Side-chain swaps in a minibinder against a BON domain-containing protein

Target, a BON domain-containing protein from Gemmatimonadota: MMTPRVLLQTAYLALVLTAAGCAPRPRPSALVDRSQDERIRREVEARLVSEPSVDASRVRVVVNGGEVQLQGAVRGMGALQCAMTNAQLVRGVRLVIDLLVLERGPATAQCLAPRPAQPAATGAARGR

Starting binder: GGGSSKDKYIYSESEIKFLLYRLFNQADHELRKKGIKLSDKKFNKLKEKFVEYVKDDYKGMTEEDYRKKPDKIKEIAKEIIKKEAQ

Computed backbone of the complex, before any changes:
């Protein structure tokens, strides 16, 4: 014997799903400031283009609310550290998320940007 | 030094810690996309513990070793973050 409660719950669930499509969804935090994201993206990209150790054509820069994601590949630890430093130095960056593949390459590299002494002092250093 | 600079480069302790930090950050990013989150303070404290606990296991790691094994280390980091987030 199929219970009426199961049938009603199935129909109610379908109605709730339809109404949820019309209801306001929870927003990402209304306090997330994205007004600087395009400037940050352009400045990070420009810094990477200026660095001889970093092939900027292989690095995608994604910015969301001051969080910078670096995607793609770099050749060597030196280039990796240099790319991270350049992103961290852009004004308004809260956090740099390193999603780069570390390919074979030099362990050290010349970097025009000064290396960060302590990354923990800014939002870009949600840790090192 | 001697030998192939790329395949035989042995990471220093500070370089190993840098690599472990980046893998922990990547693990956190992947879990945050799945709704598993830590406060910034819990995250930073856990990351320091992870790095200090794990770094000696990778003493002597070469550049090639890292390139071949980063997913294993990242999975350990994910398990630690998941436990703390519960």
């Amino acid at each position: 014997m199929m219970t009426p409660r199961v049938l009603l719950q199935t129909a109610y669930l379908a109605l709730v799903l339809t109404a949820a499509g019309c209801a306001p969804r929870p927003r990402p935090s209304a306090l997330v400031d994205r007004s600087q994201d395009e400037r940050i993206r352009r400045e990070v990209e420009a810094r990477l283009v200026s660095e001889p150790s970093v092939d900027a054509s292989r690095v995608r820069v994604v910015v969301n609310g001051g969080e910078v994601q670096l995607q793609g590949a770099v050749r060597g630890m030196g280039a990796l550290q240099c790319a991270m430093t350049n992103a961290q130095l852009v004004r308004g960056v809260r956090l740099v998320i390193d999603l780069l593949v570390l390919e074979r390459g030099p362990a050290t590299a010349q970097c025009l940007a000064p290396r960060p002494a302590q990354p923990a002092a800014t939002g870009a250093a949600r840790g090192r | 030094g001697g030998g192939s600079s790329k395949d035989k480069y042995i990471y220093s302790e500070s370089e190993i810690k840098f690599l472990l930090y980046r893998l922990f950050n990547q693990a956190d990013h992947e879990l945050r996309k799945k709704g598993i989150k830590l406060s910034d303070k819990k995250f930073n404290k856990l990351k320091e513990k992870f790095v200090e606990y794990v770094k000696d296991d990778y003493k002597g790691m070469t550049e090639e070793d890292y390139r071949k094994k980063p997913d294993k280390i990242k999975e350990i980091a994910k398990e630690i973050i998941k436990k703390e987030a519960q």

All structures and binding outcomes here were computed, not measured.

Mutant 1. Arg22Glu/Tyr66Phe was compared with the reference, the best design so far, initially the starting binder. Binder Arg22 (helix 1) had touched target Leu80, Asp98 (a salt bridge) and the Leu100 backbone; Tyr66 (helix 3) had rested on target Leu102. With these swaps, binding would probably be severely compromised. No reliable pose emerged. Glutamate may have repelled Asp98, though loss of the tyrosine hydroxyl could also have mattered.

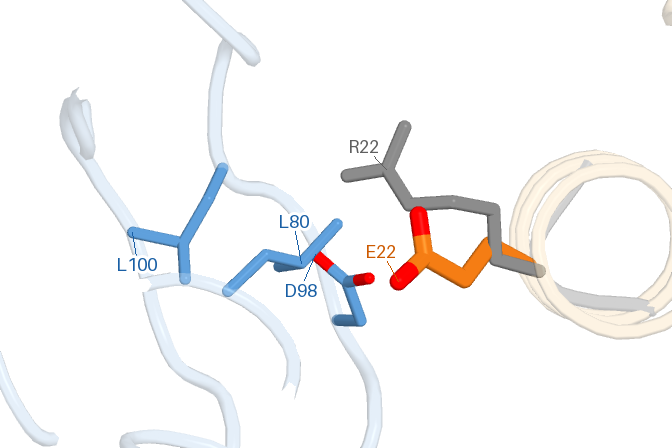
Arg22Glu overlaid on the earlier pose near target Leu80, Asp98 and Leu100, with the old side chain gray, the new one orange and target residues blue. In every panel, a dashed line is a polar contact in that particular model; the discussion ignores those that don't recur across predictions.

Mutant 2. Glu63Leu/Tyr66Lys replaced helix 3 residues that had contacted target Arg104 and Leu102, respectively. The predicted complex was much weaker than the reference. Its placement was uncertain. Removing an acid and adding a base near Arg104 plausibly hurt, as might losing the ring against Leu102.

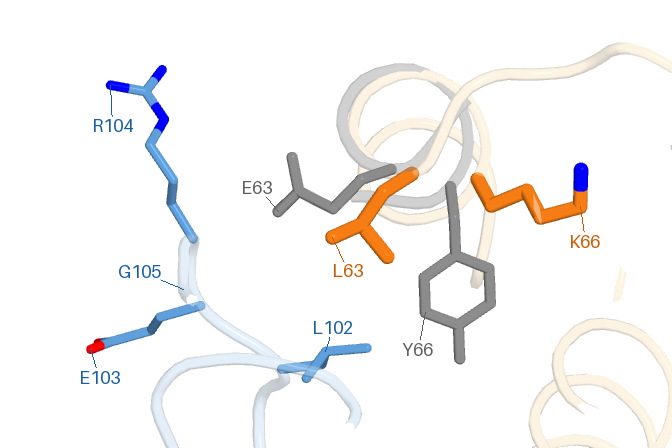
Glu63Leu/Tyr66Lys overlaid on the earlier pose near target Leu102, Glu103 and Arg104.

Mutant 3. Phe18Leu/Asp28Glu changed helix 1, where Phe18 had covered target Met77, Leu80 and Gln81, and Asp28 had paired with target Arg126. The binder likely ranked far below the reference. It found no dependable pose. Since glutamate kept the charge, leucine underfilling the patch on the target helix seemed the likelier cause.

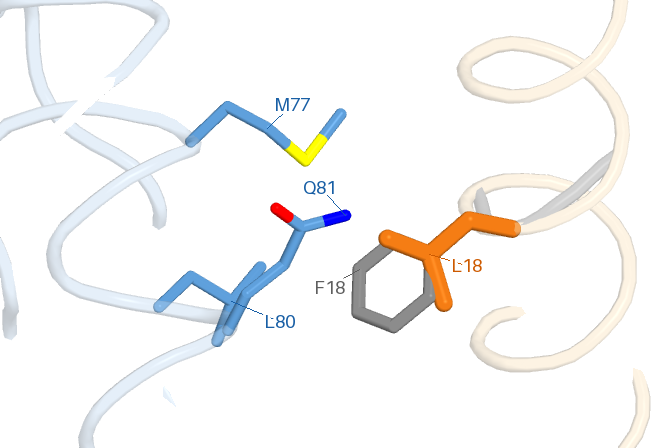
Phe18Leu overlaid on the earlier pose near target Met77, Leu80 and Gln81.

Mutant 4. Lys6Pro/Gln26Ile altered N-terminal loop residue Lys6, which had touched target Arg104, and helix 1 residue Gln26, hydrogen-bonded to the target's Asp98 backbone. The binder ended up binding worse in the prediction. Pro6 made no lasting contact, and Ile26 lay against Asp98 and Leu99. Nonpolar contact may have been a poor substitute for the hydrogen bond.

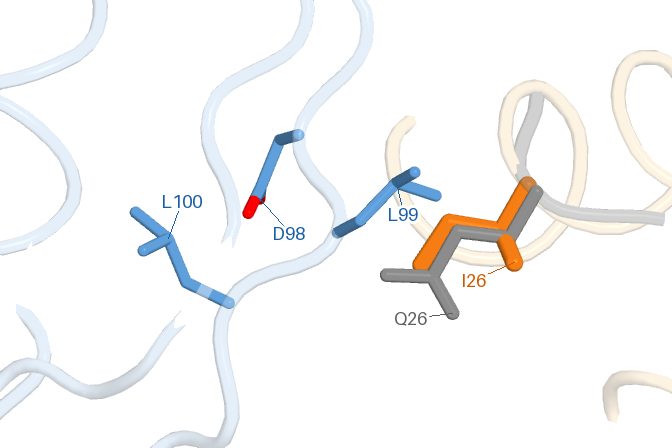
Gln26Ile near target Asp98, Leu99 and Leu100.

Mutant 5. Tyr66Asn/Arg67Leu removed the ring on target Leu102 and the neighboring arginine, which had lain along target Glu103 and Arg104. Binding would probably suffer greatly. Asn66 only grazed Leu102, and Leu67 scarcely reached Leu102 and Arg104, although binder Glu63 gained a hydrogen bond to the target's Gly105 backbone. The shorter side chains apparently could not span the gap.

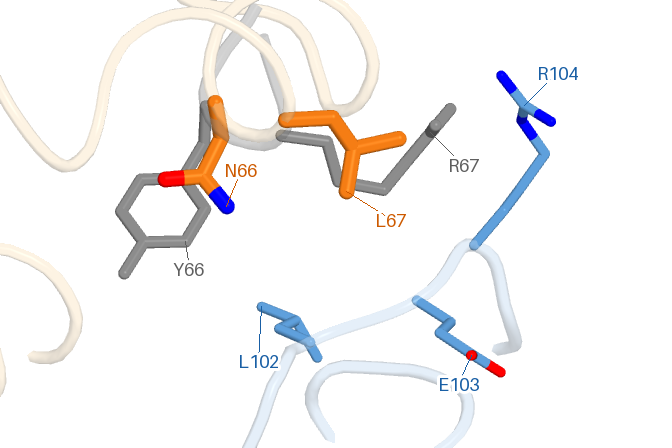
Tyr66Asn/Arg67Leu near target Leu102, Glu103 and Arg104.

Mutant 6. Arg22Asn/Tyr53Asp replaced the arginine contacting target Leu80, Asp98 and Leu100, and a helix 2 tyrosine with no regular target contact. The complex was predicted to be tighter, and this mutant became the reference. Asn22 hydrogen-bonded to Asp98, while Asp53 stayed off the target. Binder Phe18 gained target Met84, Phe43 gained Leu95, and Asn25 bonded to the Val96 backbone. A compact amide may have allowed closer seating, but neither swap was tested alone.

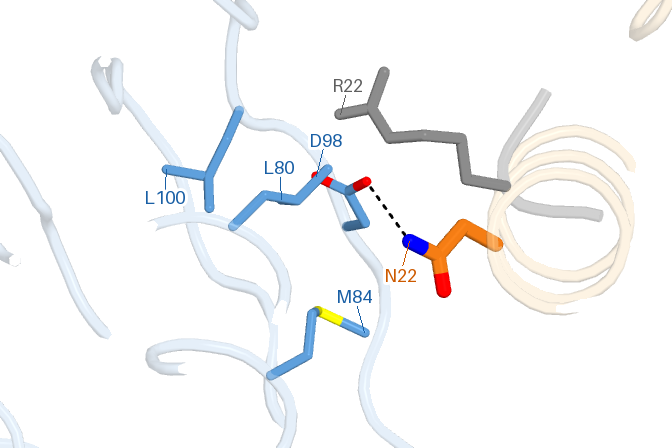
Arg22Asn near target Leu80, Met84, Asp98 and Leu100.

Mutant 7. Tyr21Ala/Lys47Glu changed Tyr21 (helix 1), then without a stable contact, and Lys47 (helix 2), which had brushed target Leu95 and Arg126. The binder likely fell far below the reference. No trustworthy pose was found, and such sparse contacts did not explain the loss.

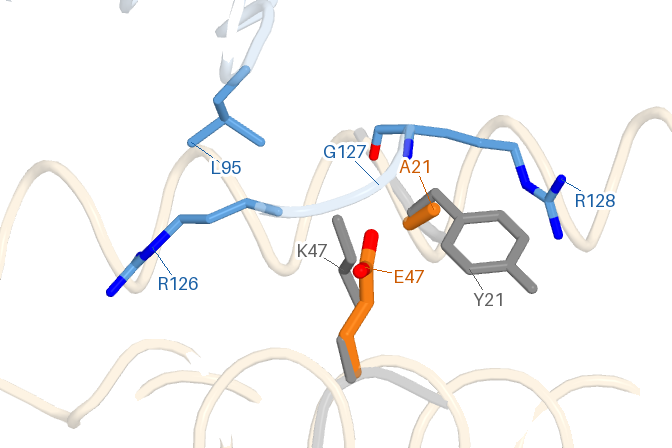
Tyr21Ala/Lys47Glu overlaid on the earlier pose near target Leu95, Arg126 and Arg128.

Mutant 8. Glu15Asp/His29Tyr swapped helix 1 residues that had touched target Met77 and Ile97, respectively. Predicted binding ended up about as before, and the reference stayed. Both contacts survived; Asp15 added a hydrogen bond to target Gln81 and Tyr29 one to Gln69, while binder Arg67 lost target Glu103. Gains and losses may have canceled.

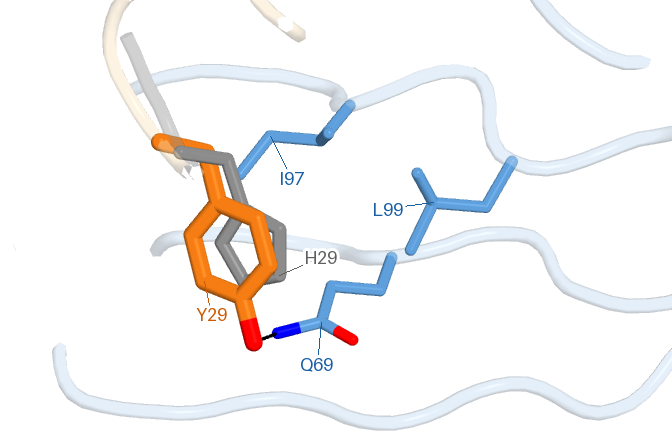
His29Tyr near target Gln69, Ile97 and Leu99.

Mutant 9. His29Glu/Arg67Pro replaced the histidine on target Ile97 and the arginine on target Leu102 and Glu103. Binding would probably be badly impaired. The binder could not be placed with confidence. An acid likely suited hydrophobic Ile97 poorly, and proline may have disrupted helix 3.

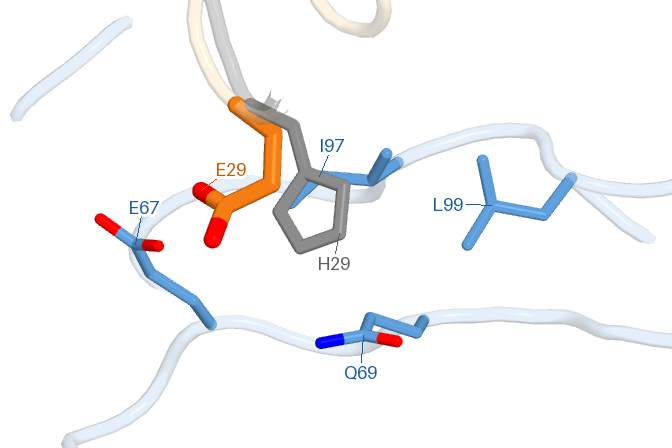
His29Glu overlaid on the earlier pose near target Glu67, Gln69, Ile97 and Leu99.

Mutant 10. Arg32Gln/Glu48Arg changed Arg32 (helix 1), salt-bridged to target Glu67 and close to target Arg126, and Glu48 (helix 2), which had no persistent contact. The modelled complex was far weaker than the reference. Its pose was unresolved. Neutral glutamine could not form the salt bridge, a plausible cause.

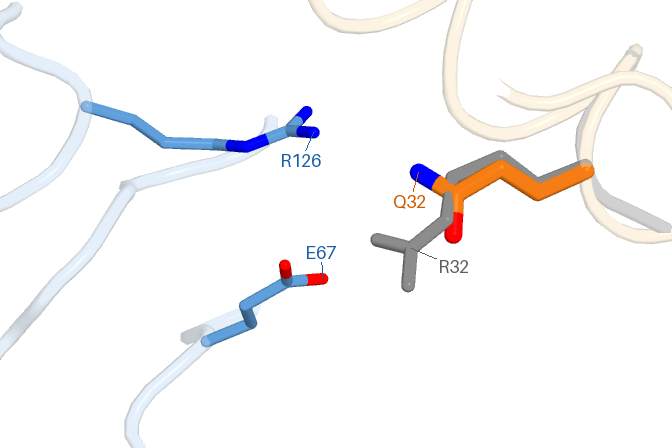
Arg32Gln overlaid on the earlier pose near target Glu67 and Arg126.

Mutant 11. Asn25Phe/Phe43Asp altered two residues touching target Leu95; Asn25 (helix 1) had also bonded to the Val96 backbone, and Phe43 (helix 2) had met Arg126. The binder likely ranked far beneath the reference. No convincing pose formed. Phenylalanine could not supply the hydrogen bond, and aspartate put charge beside a leucine; either might have been responsible.

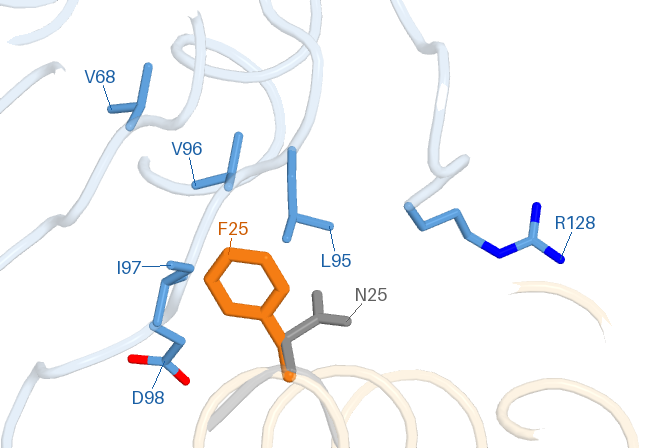
Asn25Phe overlaid on the earlier pose near target Leu95, Val96, Ile97 and Asp98.

Mutant 12. Leu19Val/Asp40Glu changed Leu19 (helix 1), resting on target Met77, and Asp40 (helix 2), salt-bridged to target Arg94 and Arg126. Computed binding ended up much worse. The pose moved, Val19 hardly reached Met77, and Glu40 kept only Arg94. Valine, shorter and less suited to helices, may have loosened the hydrophobic patch.

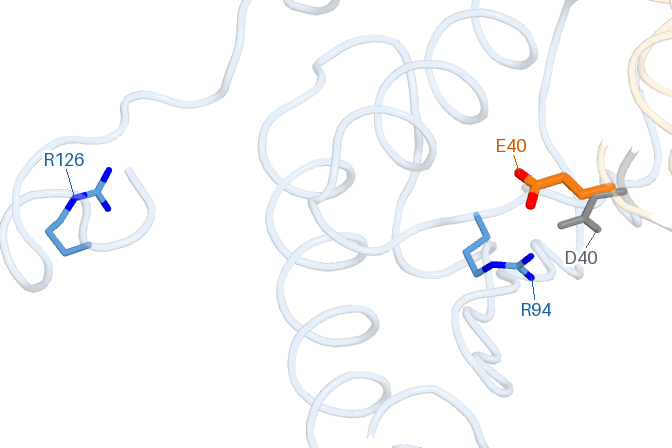
Asp40Glu near target Arg94 and Arg126.

Mutant 13. Lys6Glu/Asp40Glu combined the same swap of the aspartate bridging target Arg94 and Arg126 with one at Lys6, by then without a consistent contact. Binding would probably improve, so this became the reference. Glu6 touched target Gly105, and Glu40 lay on Ala125 and Arg126 without salt bridges. An acid at position 6 may have suited the loop carrying target Arg104. Glu40 was evidently tolerable here, pointing to Val19 as the problem in mutant 12.

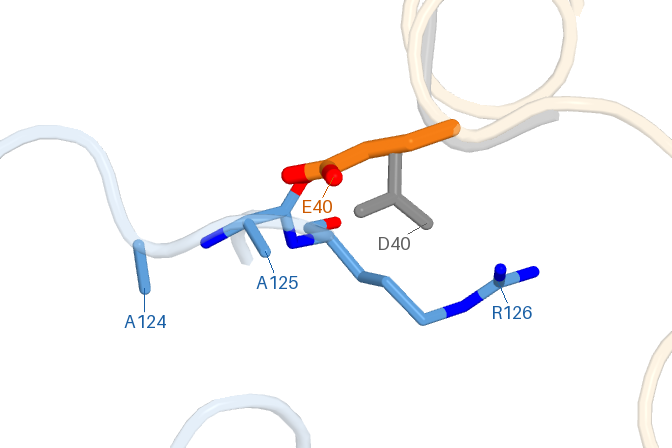
Asp40Glu near target Ala124, Ala125 and Arg126, with the old binder overlaid on the new pose.

Mutant 14. Asn22Arg/His29Leu replaced the asparagine bonded to target Asp98 and the histidine on target Ile97. The complex was predicted to be about as tight as the reference, which was retained. Arg22 recovered its original contacts, and Leu29 touched target Gln69, Ile97 and Leu99. Binder Asn25 gained target Ile97 but lost Leu95 and, like Tyr21, Arg128. These changes may have offset each other.

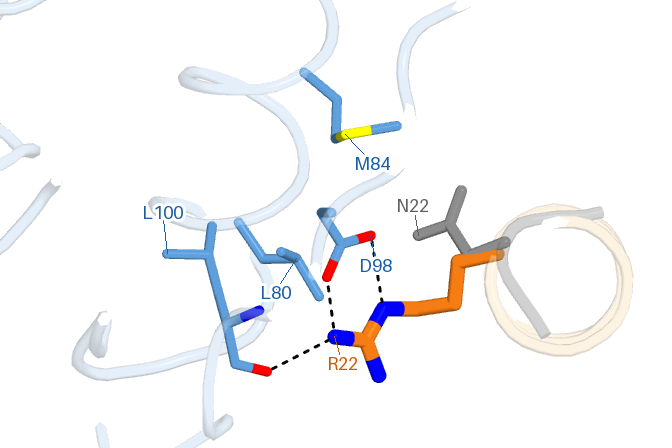
Asn22Arg near target Leu80, Met84, Asp98 and Leu100.

Mutant 15. Phe43Tyr/Lys47Met changed the ring on target Leu95 and Arg126, and the lysine now bonded to the target backbone at Arg126 and Arg128. The binder likely ranked below the reference. Tyr43 kept only Leu95, Met47 lost contact, and binder Tyr21 and Asn25 released Arg128. A looser hold on the target's tail may have contributed, though mutant 14 had tolerated part of that loss.

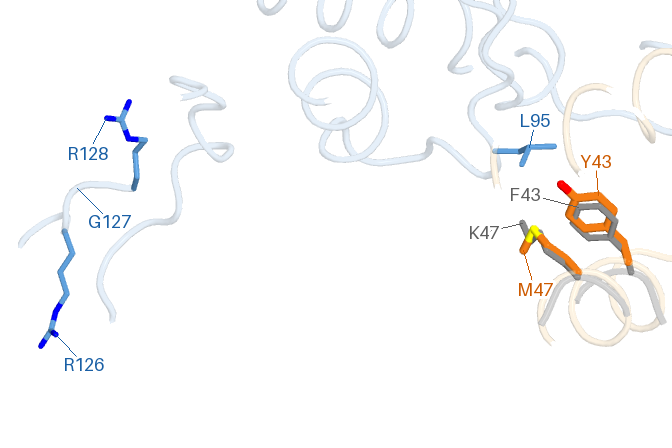
Phe43Tyr/Lys47Met near target Leu95, Arg126 and Arg128.

Mutant 16. Glu15Ile/Arg67His swapped the glutamate on target Met77 and the arginine along target Leu102, Glu103 and Arg104. The binder ended up far worse in predicted binding. Ile15 still touched Met77, but His67 held only Leu102, adding a backbone hydrogen bond. Binder Glu6 lost target Gly105, and Asp7 lost its salt bridge to Arg104. Arginine's reach may have helped secure this whole stretch.

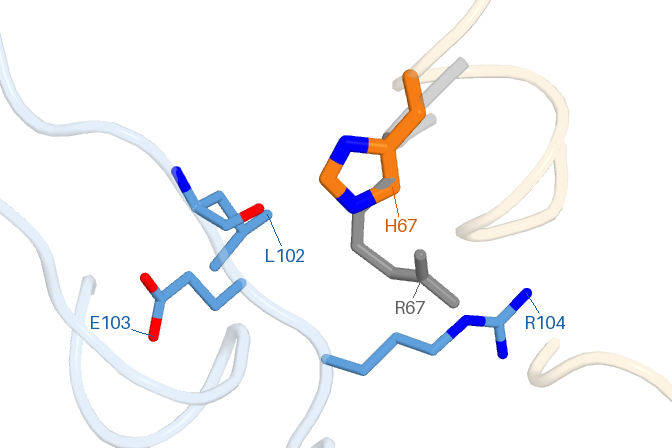
Arg67His near target Leu102, Glu103 and Arg104.

Mutant 17. Tyr9Arg/His29Leu replaced a loop tyrosine on target Ala107 and the histidine on target Ile97. Binding would probably be strengthened, and this became the reference. Both new residues kept those partners, and binder Gln26 gained target Leu99. Leucine plausibly suited the hydrophobic Ile97, although Arg9's share was unknown. Binder Asn25 and Lys47 lost their hydrogen bonds to the target's tail, suggesting these were dispensable.

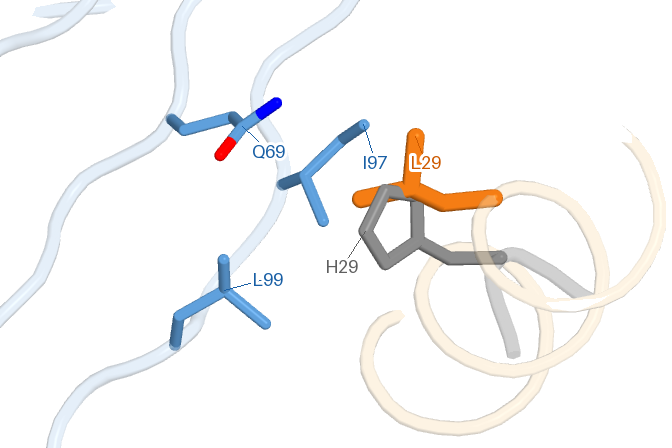
His29Leu near target Gln69, Ile97 and Leu99.

Mutant 18. Glu6Ala/Arg67Gln removed the glutamate on target Gly105 and the arginine on target Leu102 and Glu103. The predicted complex was much less tight than the reference. The binder shifted, Ala6 lost contact, and Gln67 only bonded to the Leu102 backbone. Binder Asn25 and Phe43 also lost their links to target Val96 and Leu95, respectively. Arg67 again appeared important, though it was never swapped alone.

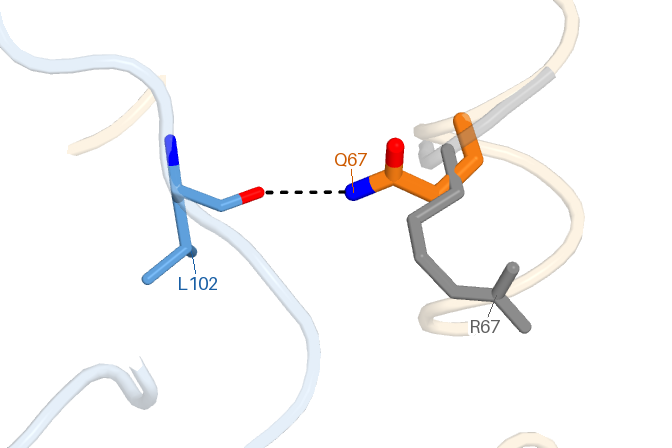
Arg67Gln near target Leu102, with the old binder overlaid on the new pose.

Mutant 19. Asp28Ser/Arg32Asn changed an aspartate by then lacking regular contact and the arginine paired with target Glu67. The binder likely ranked far below the reference. Neither new residue engaged the target, and the pose moved, with binder Asn25 trading the target's Val96 backbone for that of Asp98. Together with mutant 10, this suggested that the salt bridge held the binder in register.

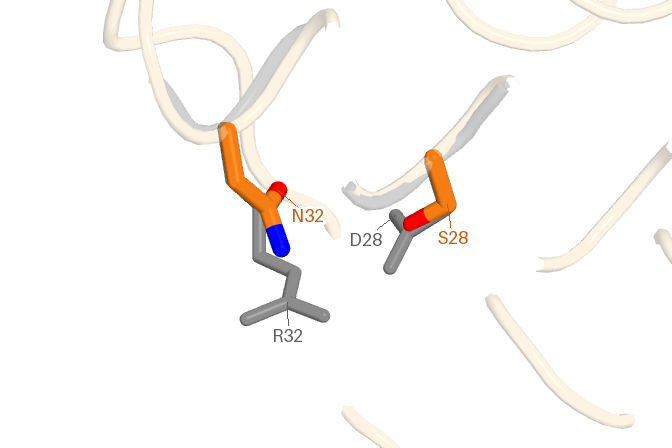
Asp28Ser/Arg32Asn, with the old binder overlaid on the new pose.

Mutant 17 was the best overall, with a confidently modelled interface and far better predicted binding than the start. It carried Lys6Glu/Tyr9Arg/Arg22Asn/His29Leu/Asp40Glu/Tyr53Asp.

Final binder: GGGSSEDKRIYSESEIKFLLYNLFNQADLELRKKGIKLSEKKFNKLKEKFVEDVKDDYKGMTEEDYRKKPDKIKEIAKEIIKKEAQ

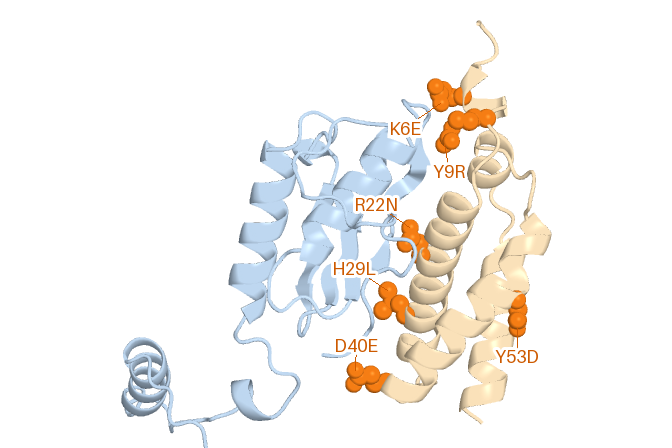
The final complex, with the target pale blue, the binder pale orange and side chains differing from the start as orange spheres.

Although every swap came paired, the predictions favored a consistent pattern. The target helix around Met77, Leu80 and Met84 called for sizable hydrophobic side chains, binder Phe18 and Leu19. The target's Leu95 to Leu99 stretch suited hydrogen-bonding amides at binder positions 22, 25 and 26, flanked by nonpolar Leu29 and Phe43, with arginine also workable at 22. Binder Arg32 paired with target Glu67, Tyr66 and Arg67 covered target Leu102 and Glu103, and acidic Glu6 and Asp7 suited the Arg104 loop. The predictions argued against acids at binder positions 22, 29 and 43, smaller residues at 18 and 19, nonpolar ones at 25 and 26, and replacing Arg32, Tyr66 or Arg67.